# Reading a nanobody interface with a HigB toxin

The target is a HigB family toxin from a type II toxin-antitoxin system of Rhodospirillales. The binder is a 116-residue nanobody, numbered sequentially rather than by an antibody scheme.

Target sequence: MRLLGTGVLTALIEREEKNNIRQGEALRGALKTWRLIVRTSMWKKTTEVQAQFGTADHVGNNRMVFNVCGNKYRLVVLFNYIVPVARVRFAGTHSEYDKIDAKTI

Starting design: QVQLQESGGGLVQPGGSLRLSCAASGDIFDLILVGWYRQSPGKQRELVATIIKGFGTGHVYSVKGRFTISRENAKNAWYLQMNSLKPEDTGVYYCHALFLNDEQSWGQGTQVTVSS

Folding the sequences together gives this model.
């Protein structure tokens, strides 16, 4: 799928590396893996995403939530399966995710 | 180039079990994803199960609770344990690997047939 809105990923990585270099490097590696899988995949529906990412969850309005580095980070990604495109709407810690509305962000 | 070889396919009755094995040869550094796909005649190849470095496992819904993917790093191998097999599970099963450099490797396939 075409992947858009990745600026929030870069911002999160840089912030986390400044706080803790080991954790930031782990996040950078995990997001490199995640981005490669999204770009190499042609998912046609939510259940195909969940088959590949077993902890991914559909939260409504074509949005999926991904867990990265275990439970430490969350991504909210808006999918259009017809174009196709995946747009990152949010990237942050678990606690930052708890403060947003995943259905509308 | 990494080469993948499947084994463990065969004919089994409904309700039976099989264990598929994938052996990788060559340089497996930067291996980020391993998996199993299957293809029935006239259908597209579908993901069955996967292990993603840093993200854990995934399964297609139809095999949840019946199939288990595992990996043995010391042998450069991964496995698909298939329990409670159904006729719908019939097809050619392929092992698959994705590398950090965007390269993919596929096995040649092993036939699984579930029939009475």

The nanobody sits against the target helix bearing A30 to I37 and the nearby A51 to F53 segment. Its CDR1 and CDR3 meet the helix, framework residue L47 meets target A51 and Q52, and CDR2 spans both patches. All structures and effects described here come from computational prediction, not measurement.

Each step edits the parent sequence, meaning the best design so far. Edited positions always belong to the binder.

## 1. Positions 54 and 99

With G to H at position 54 and F to K at position 99, predicted affinity rises. In CDR2, glycine only grazes target C69, whereas histidine rests against target A30. CDR3 position 99 brushes target L36 either way. The added packing is a plausible cause, though the edits are not separated. Both enter the parent sequence.

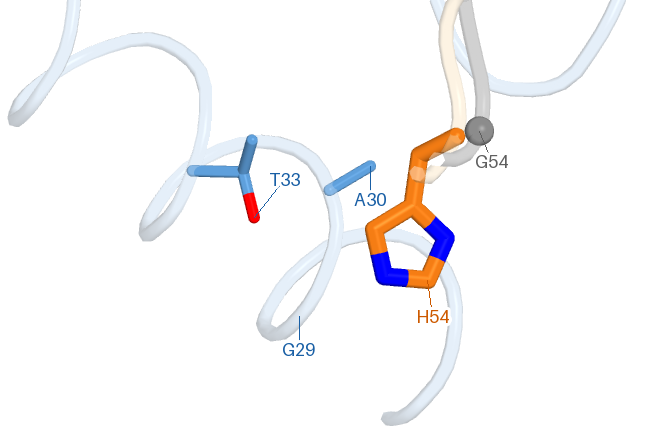
G to H at position 54 near target G29, A30 and T33, with the old side chain gray, the new one orange and target residues blue. In every panel, a dashed line is a polar contact in that particular model; the discussion ignores those that don't recur across predictions.

## 2. Positions 52 and 53

Changing I to L at position 52 and K to H at position 53 sharply impairs predicted binding. In the parent's CDR2, I52 nestles against target I37, Q52 and F53, while K53 skims target T33. The variant has no reliable placement. Leucine branches differently from isoleucine and may fit poorly, but histidine could also be responsible.

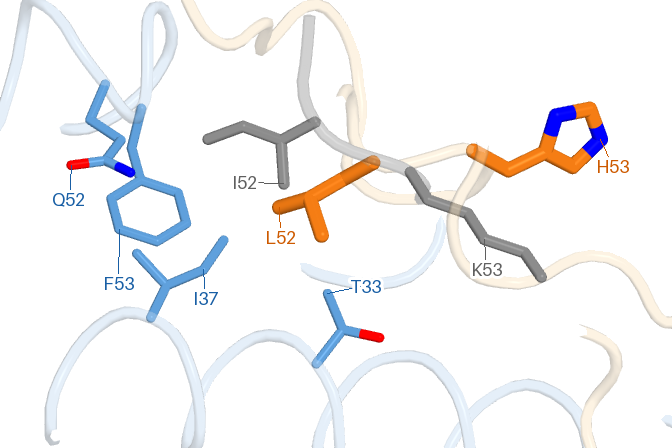
I to L at position 52 and K to H at position 53, with target T33, I37, Q52 and F53.

## 3. Positions 98 and 100

L to V at position 98 with L to A at position 100 is predicted to be strongly unfavorable. These CDR3 leucines cover target L36 and K32, respectively. Their shorter replacements only graze target L36, suggesting that CDR3 needs nonpolar reach to cover the helix.

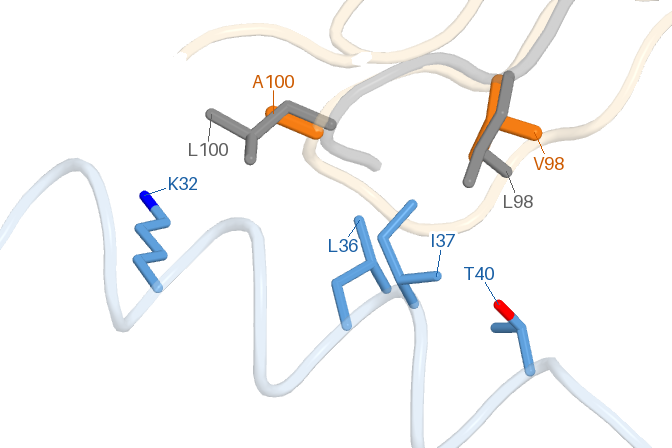
L to V at position 98 and L to A at position 100, with target K32, L36, I37 and T40.

## 4. Positions 33 and 58

Given L to G at position 33 and G to L at position 58, we expect greatly diminished binding. Binder L33 in CDR1 lies against target I37, and binder G58 in CDR2 skims target A51, Q52 and G54. No dependable complex emerges. One edit removes a hydrophobic side chain and the other may crowd a close approach, so either could matter.

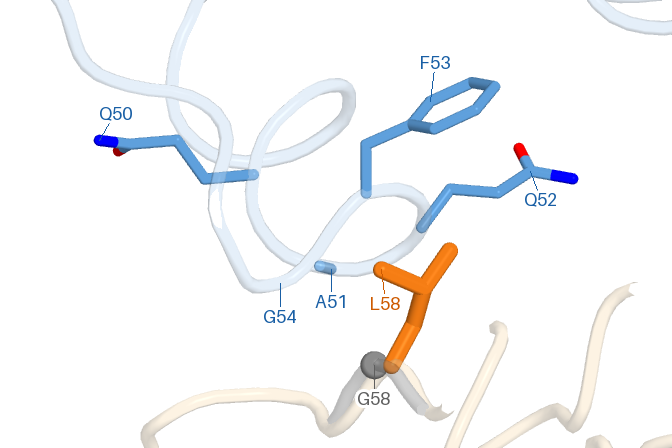
G to L at position 58, overlaid on the parent's pose, with target Q50 to G54.

## 5. Positions 50 and 98

With T to N at position 50 and L to D at position 98, predicted affinity falls steeply. The parent sets T50 of CDR2 against target Q52, and L98 against target L36. The variant's position is uncertain, but placing a charge beside the target's leucine is probably costly.

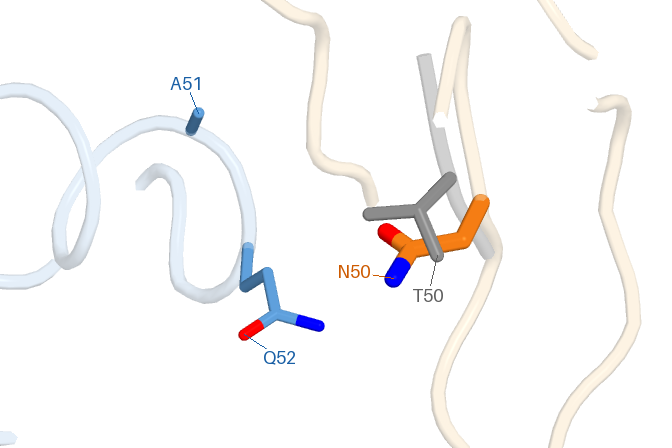
T to N at position 50, with target A51 and Q52.

## 6. Positions 31 and 32

Changing L to A at position 31 and I to V at position 32 improves predicted binding. Within CDR1, position 31 has no consistent target contact before or after. Isoleucine at position 32 meets target T33 and L36, while valine retains only T33. These contacts do not explain the gain. Both edits join the parent sequence.

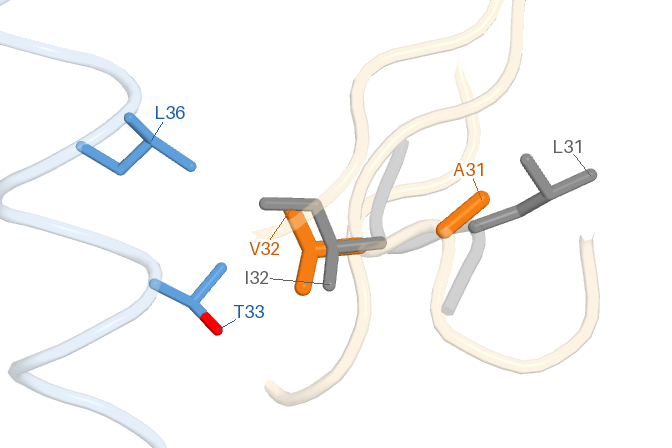
L to A at position 31 and I to V at position 32, with target T33 and L36.

## 7. Positions 98 and 102

L to D at position 98 with D to A at position 102 is highly unfavorable for modelled binding. Both original CDR3 residues lean on target L36, and the variant cannot be placed with confidence. Aspartate at position 98 has now accompanied two large losses, consistent with a need for a nonpolar side chain.

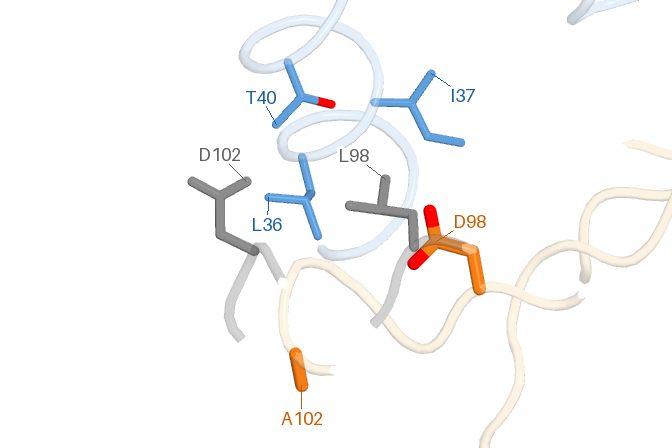
L to D at position 98 and D to A at position 102, with target L36, I37 and T40.

## 8. Positions 58 and 104

Given G to R at position 58 and Q to F at position 104, expected binding is much weaker. Arginine presses against target A51 and G54, while CDR3 position 104 loses its light touch on target T40. Binder H54 gains contact with target G29, and binder D102 forms a salt bridge with target R39.

However, binder V32 leaves target T33, and binder L47 and T50 both leave target Q52. The bulky arginine may shift the nanobody, exchanging established packing for less useful contacts.

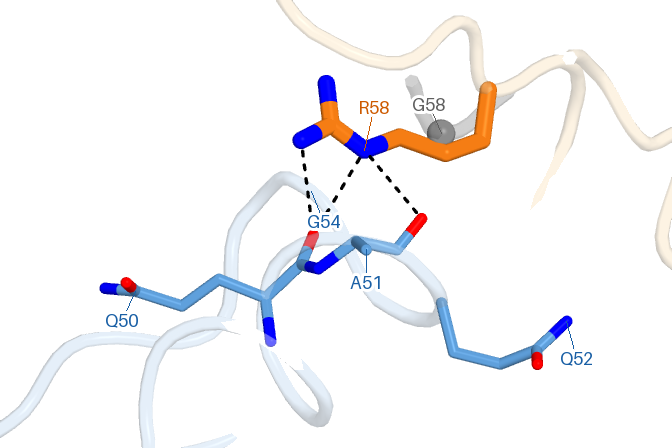
G to R at position 58, with target Q50, A51, Q52 and G54.

## 9. Positions 53 and 98

With K to R at position 53 and L to F at position 98, predicted affinity drops sharply. Arginine, like lysine, only skims target T33. Phenylalanine keeps target L36 and reaches T40, but binder D102 loses its packing against target L36. A larger hydrophobic side chain need not fit better, though either edit could contribute.

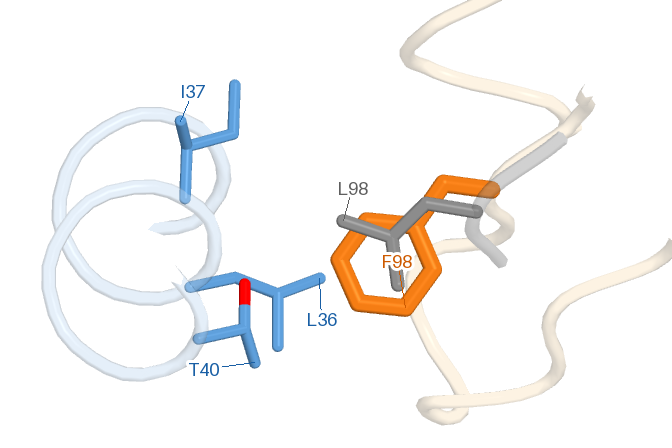
L to F at position 98, with target L36, I37 and T40.

## 10. Positions 50 and 52

Changing T to Y at position 50 and I to Y at position 52 severely impairs predicted binding. Both original residues touch target Q52, and the isoleucine also reaches target I37 and F53. No trustworthy arrangement is found, perhaps because two aromatic rings overfill this space.

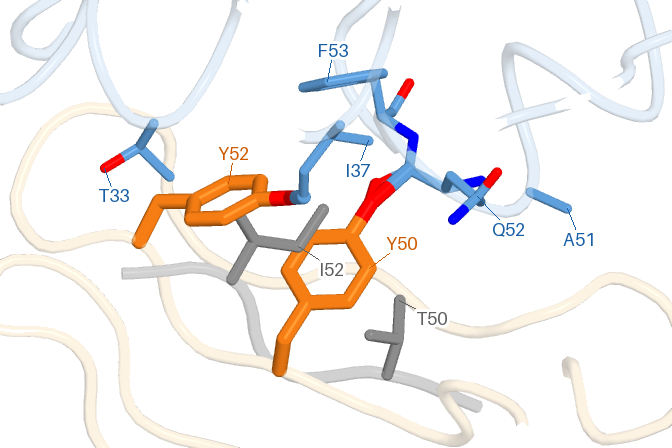
T to Y at position 50 and I to Y at position 52, with target T33, I37, A51, Q52 and F53.

## 11. Positions 55 and 100

F to S at position 55 with L to E at position 100 is predicted to be very unfavorable. In the parent, F55 of CDR2 occupies a hydrophobic site formed by target A30, W34, F53 and V68, while L100 lies against target K32. The variant has no reliable pose. Glutamate could in principle pair with that lysine, but any such benefit seems outweighed by lost nonpolar surface.

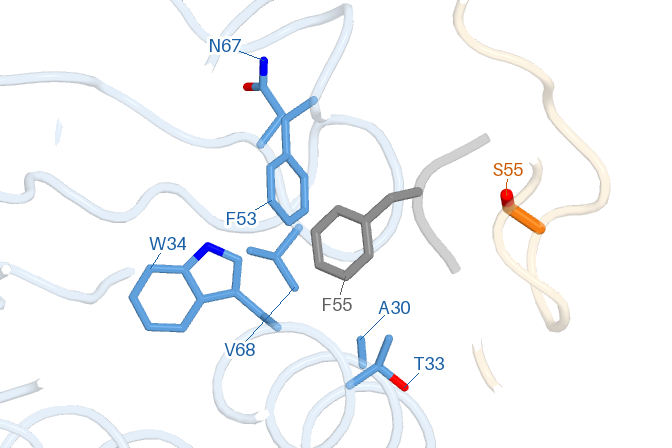
F to S at position 55, overlaid on the parent's pose, with target A30, T33, W34, F53 and V68.

## 12. Positions 59 and 98

Given H to Y at position 59 and L to F at position 98, we expect diminished binding. CDR2 position 59 keeps its hydrogen bond to target A51, which uses only backbone atoms. F98 again extends from target L36 to T40. Binder H54 gains a backbone hydrogen bond with target C69, and binder F55 reaches target N67. These additions leave the loss unexplained, although both variants carrying F98 rank below their parent.

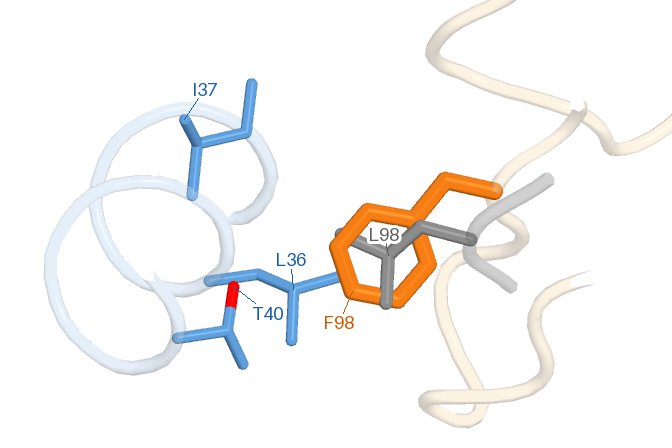
L to F at position 98, with target L36, I37 and T40.

## 13. Positions 55 and 58

With F to M at position 55 and G to R at position 58, predicted affinity falls a long way, and the binder's placement becomes uncertain. Flexible methionine may be a poor substitute for a flat ring beside target W34 and F53. But arginine replaces the glycine near target A51, as in step 8, so methionine cannot be judged alone.

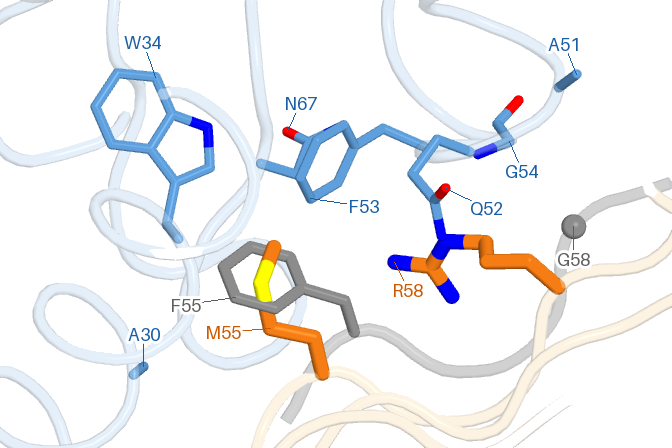
F to M at position 55 and G to R at position 58, with target A30, W34 and A51 to G54.

## 14. Positions 99 and 102

Changing K to F at position 99 and D to G at position 102 improves predicted binding. The restored phenylalanine, like lysine, only brushes target L36. Glycine gives up most of aspartate's contact with that residue, and binder L98 now also reaches target I37. Removing a carboxylate beside a nonpolar patch may let CDR3 settle closer, though neither edit is isolated. Both pass into the parent sequence.

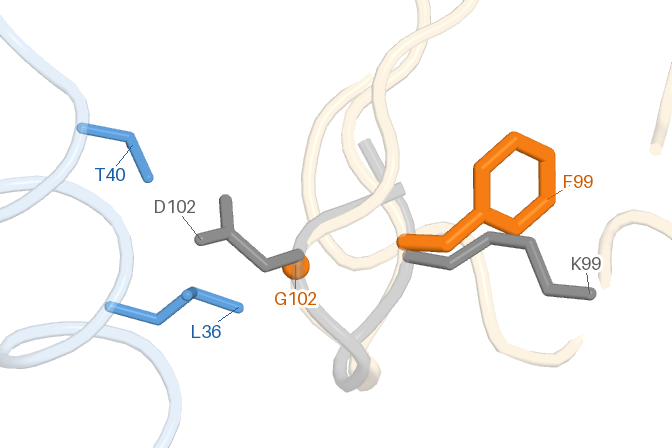
K to F at position 99 and D to G at position 102, with target L36 and T40.

## 15. Positions 55 and 102

F to Y at position 55 with G to N at position 102 is unfavorable for predicted binding. Tyrosine keeps the ring's contacts, adds target T33 and hydrogen bonds to the backbone of target A30. Asparagine restores packing against target L36. Burying polar groups may cost more than these contacts repay.

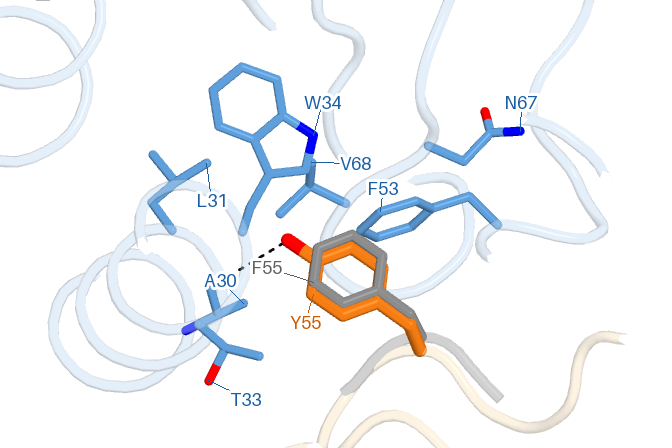
F to Y at position 55, with target A30, T33, W34, F53 and V68.

## 16. Positions 55 and 59

Given F to L at position 55 and H to L at position 59, expected binding is greatly reduced. L55 retains target W34 and V68 and gains T33, but loses A30 and F53. L59 preserves the backbone bond to target A51. Incomplete filling of the hydrophobic site is the likelier explanation, though unproven.

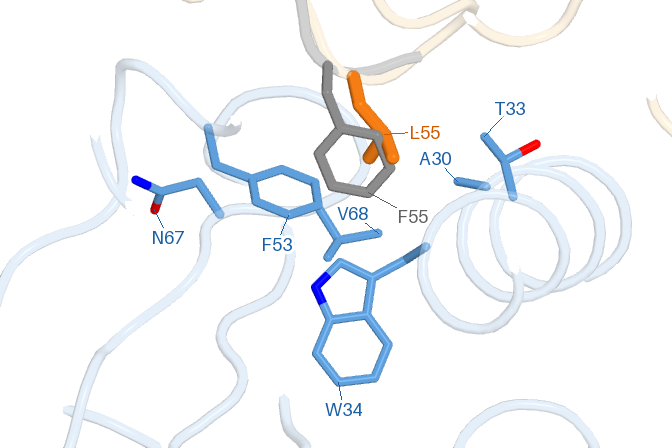
F to L at position 55, with target A30, T33, W34, F53 and V68.

## What this target wants

The best design comes from step 14. It carries A31, V32, H54 and G102, with position 99 back at phenylalanine. Its interface is confidently modelled, and its predicted binding is far better than that of the starting design.

Final design: QVQLQESGGGLVQPGGSLRLSCAASGDIFDAVLVGWYRQSPGKQRELVATIIKHFGTGHVYSVKGRFTISRENAKNAWYLQMNSLKPEDTGVYYCHALFLNGEQSWGQGTQVTVSS

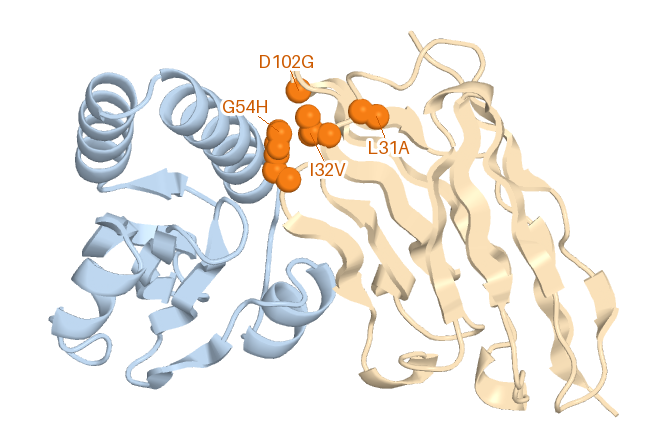
The final complex, with the target pale blue, the binder pale orange and side chains that differ from the start as orange spheres.

Because the edits come in pairs, preferences at single positions are inferences. The predictions favor phenylalanine at binder position 55, among target A30, W34, F53 and V68, and isoleucine at position 52, against target I37, Q52 and F53. Along the helix, they favor leucines at binder positions 33, 98 and 100, covering target I37, L36 and K32, with V32 against target T33 and H54 against target A30.

At target A51 and Q52, the favored arrangement keeps binder L47, a compact T50 and the backbone hydrogen bond from H59. The predictions argue against bulk at binder positions 50, 52 and 58, charge or a ring at position 98, and shortening the CDR3 leucines. Overall, they favor well-fitted nonpolar packing with small residues at positions 31, 58 and 102, and do not reliably reward extra contacts.